# Nanobody design against a bacterial HTH hxlR-type domain-containing protein

Target sequence: MKNNLIQYERCATIEKIQKILGGKWKIEILYYLSLRTWRFGELQRQIGDITQSTLTKQLRELETDGFVSRYIYQEIPPKVEYSLTDLGKSFVPILQQMKQWGKENLPHDDNK

Starting nanobody, numbered sequentially along the chain: EVQLVESGGGLVQAGGSLRLSCVASGIILNNEEQAWYRQPPGNERDWVATIVDERTFYADSVKGRFTVSRDNAKNTLYLQMNSLEPEDTATYYCWDEASDIWGQGTLVTVSS

Structure prediction before any mutation:
Amino acid sequence: MKNNLIQYERCATIEKIQKILGGKWKIEILYYLSLRTWRFGELQRQIGDITQSTLTKQLRELETDGFVSRYIYQEIPPKVEYSLTDLGKSFVPILQQMKQWGKENLPHDDNK
Amino acid sequence: EVQLVESGGGLVQAGGSLRLSCVASGIILNNEEQAWYRQPPGNERDWVATIVDERTFYADSVKGRFTVSRDNAKNTLYLQMNSLEPEDTATYYCWDEASDIWGQGTLVTVSS
Repeated sequence: MKNNLIQYERCATIEKIQKILGGKWKIEILYYLSLRTWRFGELQRQIGDITQSTLTKQLRELETDGFVSRYIYQEIPPKVEYSLTDLGKSFVPILQQMKQWGKENLPHDDNK
Repeated sequence: EVQLVESGGGLVQAGGSLRLSCVASGIILNNEEQAWYRQPPGNERDWVATIVDERTFYADSVKGRFTVSRDNAKNTLYLQMNSLEPEDTATYYCWDEASDIWGQGTLVTVSS
């Protein structure tokens, strides 16, 4: 008896992308960091409904995965800012395509 | 609802020590950027010390004499002030970068 099921091989690249970007806020964090550098509190207020602990966790994960830099500027007084790495910047064209696709295909009640 | 409350100020003789506390409510001080500032009578508010994670930073005028620390279990920021000098007389404020909130201040007076 012939097997009539079709099964695709699992795509390792897509699986890796999902593990990196699977946090609820990571796309939005990367989007705002693509616009400029941010202090932690500024970024939290810009996103609005993210908790402090969640932002801390997801920024650390993005830093560990090589997308985000956390930098302590040793000026007086010191300050801490977050920015995209070169890897993070290389993802920006993809974010812009996602934004454009959403603008064209998703509901218009908050055309942001 | 978000508050920082400083305590531990008072009158002390030159060469003495004080420990200031800043208790946070409505926010978590965990591993974010916090600082101590001071305002001498009739002068501008000056930066004193900053803590980011376990790293500490100090103004030159207090380096070696003051120590900033944080107790995450008590949600409290500390400033240990040793070898106090009359020039350390000021109202001391704690500040949290994430919330951009200041405490009410605690007065430290160092007599000669």

All structures and rankings here come from computation, and no affinity has been measured.

## 1. E33D + R55V + F57S

The starting nanobody is the first template. Its CDR1 residue E33 forms a salt bridge with target R39 and a hydrogen bond to the backbone of target V80. In CDR2, R55 and F57 rest on target I72, and F57 also covers target Q74 and P78.

This variant ranks far lower and has no reliable pose. A shorter acid and lost aromatic packing could both hurt, but their effects cannot be separated.

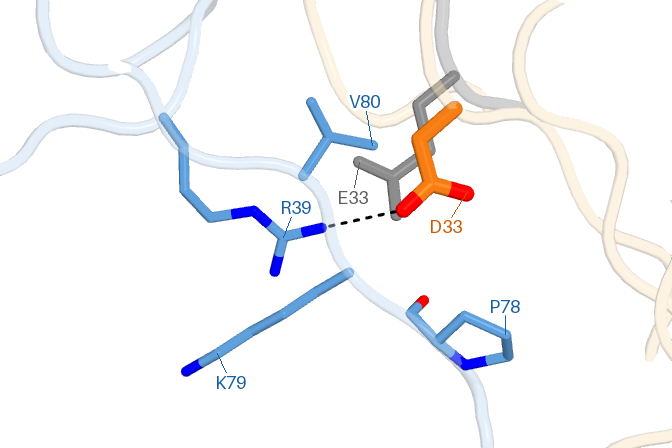
E33D beside target R39, P78, K79 and V80, with the old side chain gray, the new one orange and target residues blue. Each close-up shows one of several predicted models, with close polar atoms joined by dashes; the text goes by what most predictions agree on, which may be fewer bonds.

## 2. V52Y

Binder V52, in CDR2, sits against I72 and V80 on the target's strands. With tyrosine here, the design ranks lower.

The ring keeps both contacts and adds packing and a hydrogen bond with target R70. However, binder E33 loses its bond to the target backbone and binder F57 leaves target Q74. In this template, fitting the ring seems to disturb neighboring contacts.

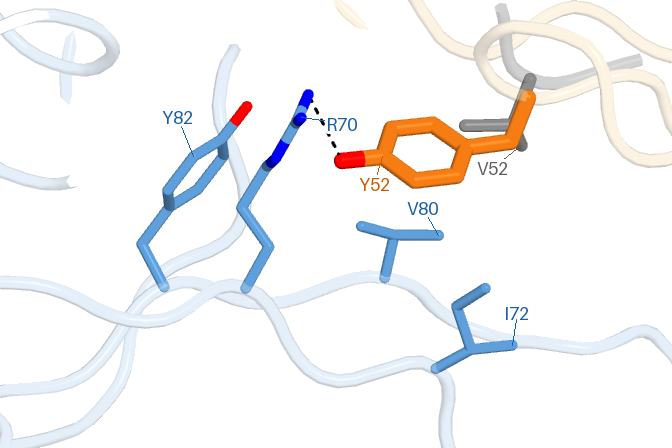
V52Y with target R70, I72, V80 and Y82.

## 3. V52E

The same binder valine, lying on target I72 and V80, becomes glutamate. The ranking falls far below the template's, and no dependable pose emerges. Burying a charge against two hydrophobic side chains is the likely cost, even with target R70 nearby.

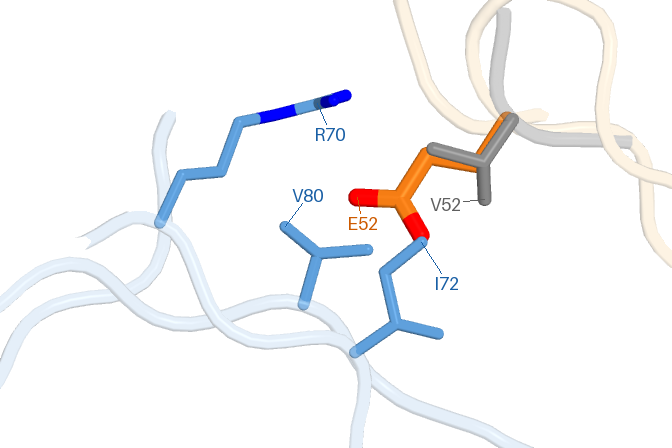
V52E overlaid on the template's pose, with target R70, I72 and V80.

## 4. I28T + N31R + R55I

In CDR1, I28 bonds through its backbone to target Q52, while N31 only grazes target R60 and R70. Binder R55 lies on target I72.

The variant ranks about level, so the template stays. T28 keeps the backbone bond, and I55 hardly reaches target I72. R31 gains a salt bridge with target E63 and a backbone bond to target R70, but presses against the like charges of R60 and R70, which may cancel the benefit.

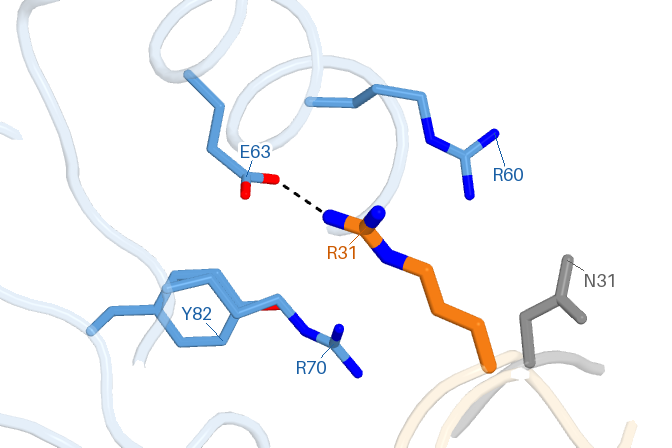
N31R among target R60, E63, R70 and Y82.

## 5. A98R

Binder A98, in CDR3, touches target F40 and bonds through its backbone to target R45. Arginine ranks lower.

R98 keeps F40 and reaches target Q52 and T56, but the R45 bond disappears. Binder I28 also loses target Q52, and binder E32 loses target F40, suggesting that the long side chain displaces CDR1 from these helices.

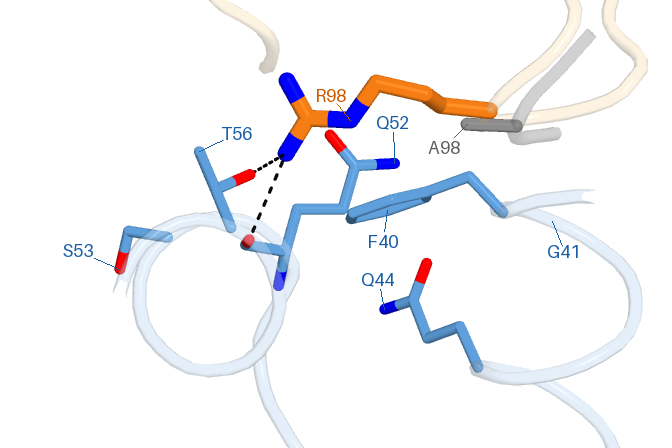
A98R near target F40, Q52 and T56.

## 6. N31I + E33Q + V52Y

Binder N31 skims target R60 and R70, E33 holds target R39 and the V80 backbone, and V52 meets target I72 and V80.

The combination ranks far lower, with no trustworthy pose. Glutamine cannot form the salt bridge, a plausible contributor, although V52Y alone already lowers this template's rank.

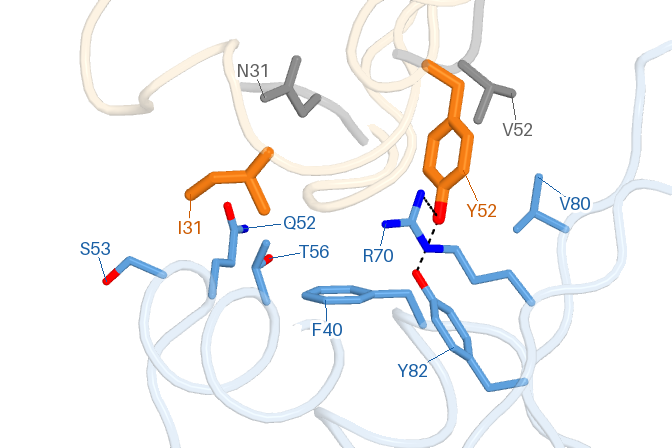
V52Y and N31I, with target residues including F40, T56, R70 and V80.

## 7. V52F + F57T + A98L

Binder V52 and F57 together cover target I72, Q74, P78 and V80, while binder A98 sits on target F40.

A far lower rank follows, and the model cannot place the nanobody with confidence. Added bulk at 52 or 98 and the missing ring at 57 are all possible causes.

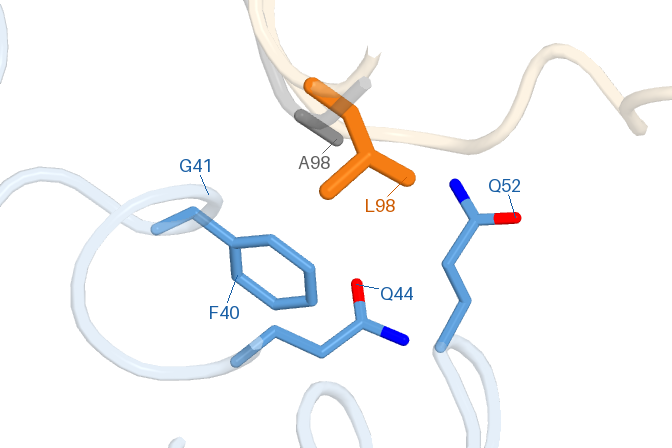
A98L beside target F40, G41, Q44 and Q52.

## 8. T50W

Binder T50, in CDR2, touches only P78 in the target's loop. Tryptophan ranks higher, and this variant becomes the template.

W50 spreads over target I72, P78, K79 and V80 and donates a hydrogen bond to the P78 backbone. Binder E33 also gains packing against target K79 and V80. The broad indole probably fills hydrophobic space that threonine leaves open.

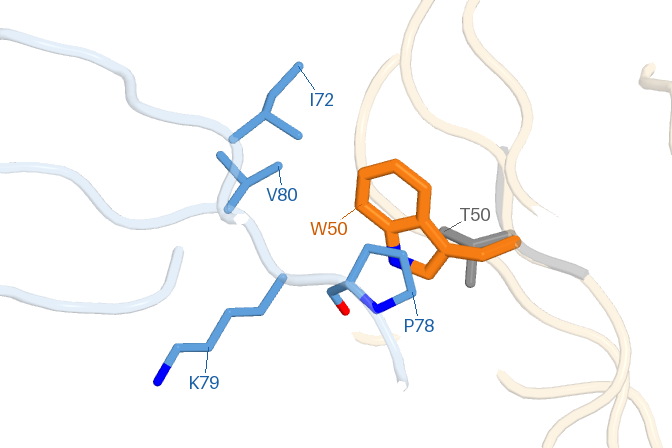
T50W with target I72, P78, K79 and V80.

## 9. R55K

Binder R55 leans on target I72. Exchanging it for lysine leaves the rank essentially unchanged, and the template keeps arginine. K55 makes the same contact, so the guanidinium group appears dispensable.

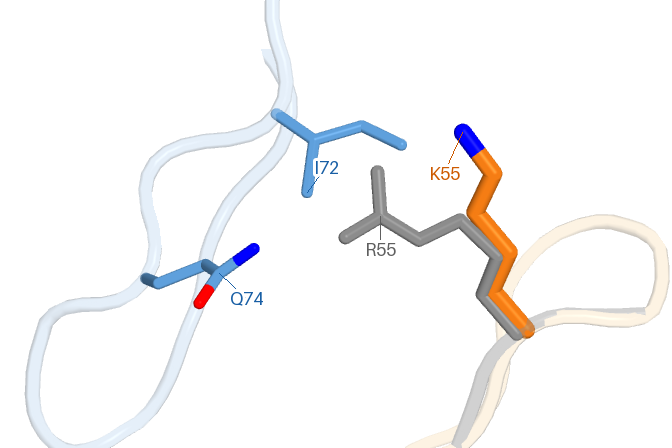
R55K beside target I72 and Q74.

## 10. I28L + D53A + S99Y

Binder I28 makes its backbone bond to target Q52, D53 in CDR2 pairs with target R70, and S99 in CDR3 brushes target R45.

This variant ranks far lower and yields no credible pose. Alanine removes an acid beside a basic patch and tyrosine adds bulk, but neither effect is isolated.

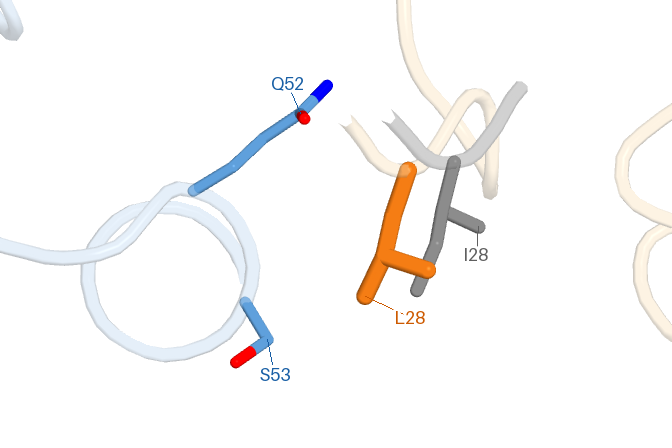
I28L near target Q52 and S53.

## 11. N30G + N31S + A98P

In the current template, binder N30 hydrogen-bonds to target Q52 and T56, and the backbone of binder N31 bonds to target R70. Binder A98 contacts target F40 and R45.

The variant ranks higher, and all three replacements carry forward. G30 has no stable contact, S31 bonds to target R60, and binder E32 loses a bond to target Y82. P98 keeps alanine's contacts and adds target Q52. Proline may steady CDR3 while glycine lets CDR1 adjust, though the gain belongs to the set.

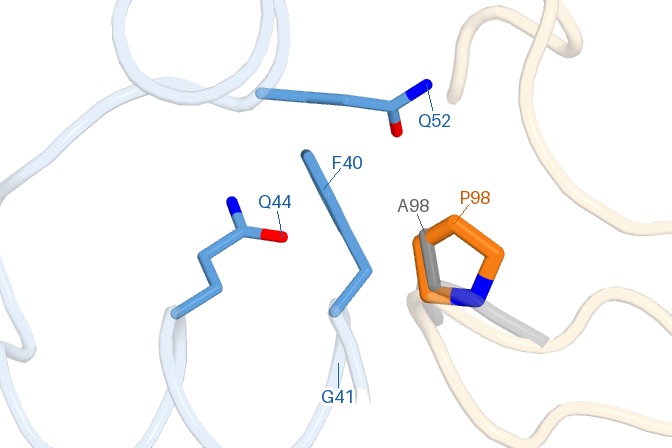
A98P with target F40, G41, Q44 and Q52.

## 12. E32D + D53Q + R55Y

Binder E32 now lies on target F40 and bonds to target T56. Binder D53 forms salt bridges with target R60 and R70, and R55 touches target I72.

These replacements rank far lower, leaving the pose uncertain. Shortening one acid and neutralizing another may undo the polar contacts, while the part played by Y55 is unknown.

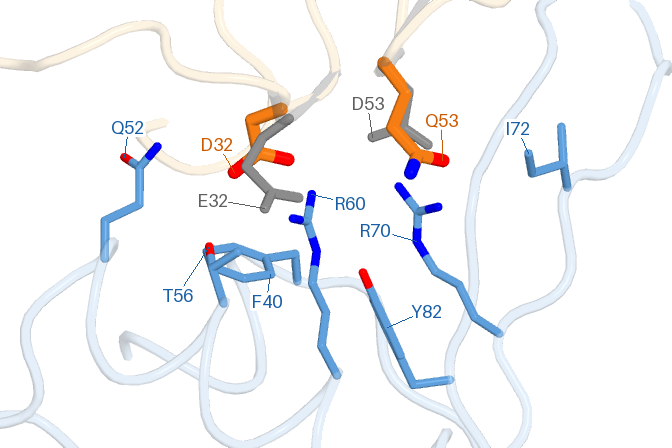
E32D and D53Q overlaid on the template's pose, near target F40, T56, R60 and R70.

## 13. F57Y

Binder F57 rests against target Q74 and P78. Tyrosine ranks about the same and is not adopted. It preserves the packing and adds a hydrogen bond to Q74, which may do little more than replace a bond to water.

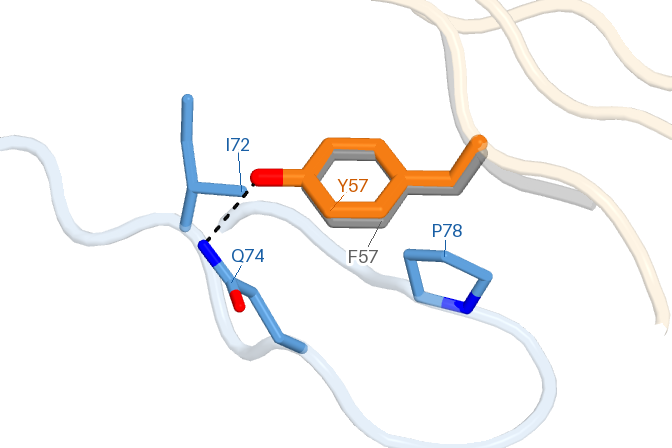
F57Y beside target I72, Q74 and P78.

## 14. I28D + Q34N + V52Y

The backbone of binder I28 bonds to target Q52, Q34 in CDR1 has no lasting target contact, and V52 covers target I72 and V80.

Together the replacements rank higher and form the next template. Y52 keeps valine's packing, adds target R70, and hydrogen-bonds to target R60, R70 and Y82. D28 retains the backbone bond to target Q52, binder L29 adds another, and N34 stays out of contact. Binder S31 gives up target R60, and binder D53 gives up target R70.

Since V52Y ranks lower in the starting design, its value probably depends on its surroundings. Earlier changes such as W50, or the two accompanying replacements, may help seat the ring.

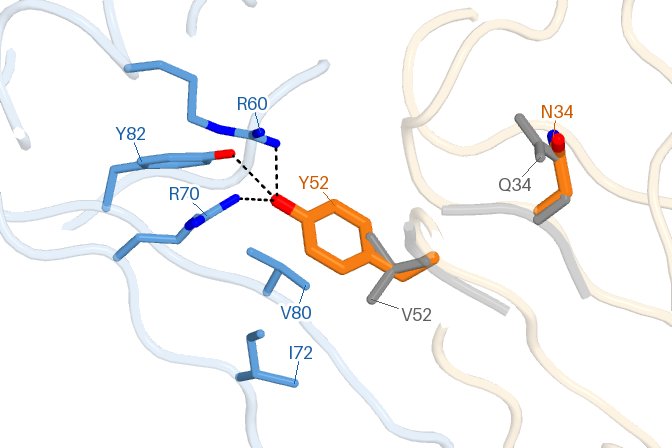
V52Y and Q34N, with target R60, R70, I72, V80 and Y82.

## 15. D28Q + E33R + P98L

Binder D28 bonds to target Q52, and E33 engages target R39, K79 and V80. Binder P98 contacts target F40, Q52 and R45.

The result ranks far lower, without a convincing pose. Placing arginine beside target R39 and K79 would turn attraction into repulsion, though the other replacements may contribute.

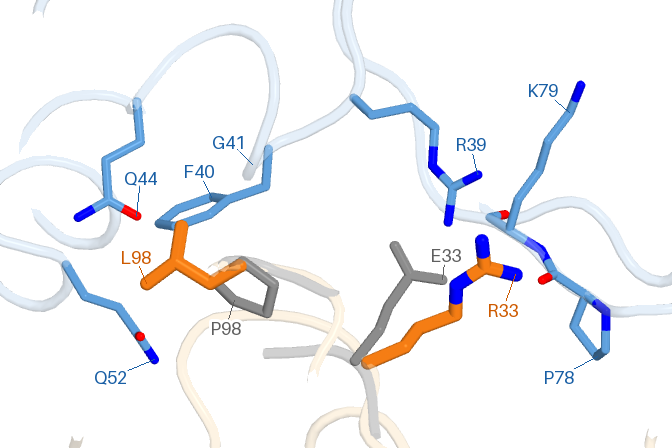
E33R and P98L overlaid on the template's pose, near target R39, F40, Q52 and K79.

## 16. G30I + W50T + Y52V

Binder G30 lies at the fringe of target Q52. Binder W50 and Y52 cover target R70, I72, P78 and V80, with Y52 also bonding to target R60, R70 and Y82.

This variant ranks far lower. T50 reaches only target P78, V52 makes none of tyrosine's hydrogen bonds, and binder L29 and E32 lose target Q52. I30 gains target F40 and T56, and some earlier polar contacts return, but these apparently cannot replace the two rings.

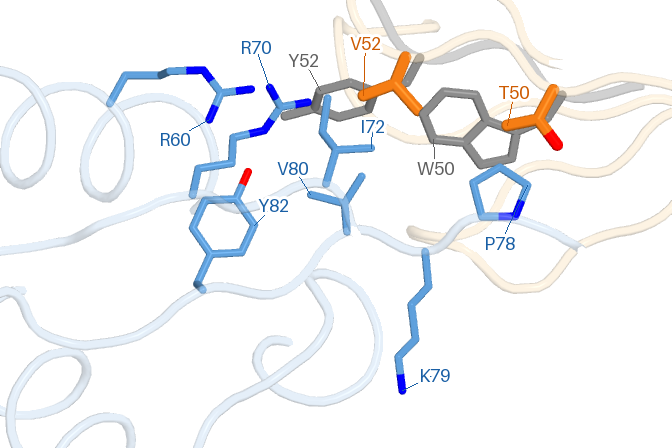
Y52V and W50T, with target R60, R70, I72, P78, V80 and Y82.

## 17. E32D + Y52F + D100T

Binder E32 contacts target F40, Q52 and T56, while Y52 bonds to target R60, R70 and Y82. D100, in CDR3, is only marginally in contact with target R45.

The design ranks far lower. F52 keeps the packing but none of the hydrogen bonds. D32 retains target F40 and trades Q52 and T56 for Y82, while T100 remains peripheral. Binder L29 loses its bond, although binder W50 and D53 each regain a polar contact. The missing hydroxyl and shorter acid are both plausible causes.

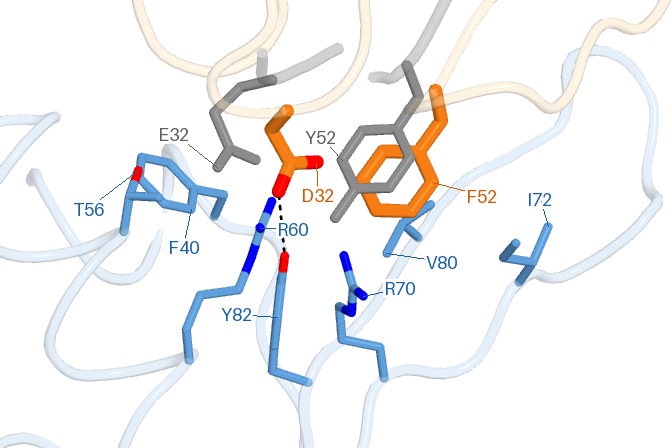
Y52F and E32D, with target F40, T56, R60, R70 and Y82.

## The best design and what the target favors

Variant 14 is the best overall, ranking far higher than the start with a confidently predicted interface. It carries I28D + N30G + N31S + Q34N + T50W + V52Y + A98P.

Final sequence: EVQLVESGGGLVQAGGSLRLSCVASGIDLGSEENAWYRQPPGNERDWVAWIYDERTFYADSVKGRFTVSRDNAKNTLYLQMNSLEPEDTATYYCWDEPSDIWGQGTLVTVSS

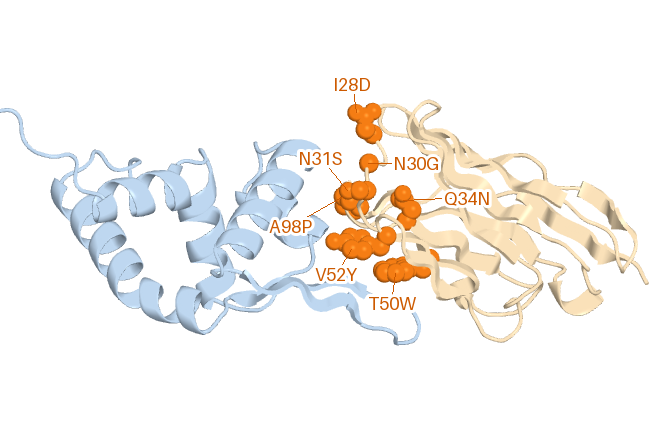
The final complex, with the target pale blue, the binder pale orange and the side chains that differ from the start as orange spheres.

The predictions favor aromatic cover over the target's strands and the loop around P78. Binder W50, the only replacement shown to help on its own, spans target I72, P78 and V80. Framework W47 covers target I76, P77 and P78, and either phenylalanine or tyrosine serves at binder 57. In the final context, tyrosine suits binder 52, combining hydrophobic packing with bonds to target R60, R70 and Y82. Binder 55 accepts arginine or lysine.

Around the target's helices, the preferred design uses binder E33 and E97 to pair with target R39, E32 to reach target F40 and T56, and a compact proline at 98 against F40. The backbones of binder 28 and 29 hold target Q52.

The predictions argue against an acid at binder 52 and arginine at 98. Changing E32, E33 or D53, removing the ring at 57, or placing leucine at 98 also looks risky, although each is tested only alongside other replacements.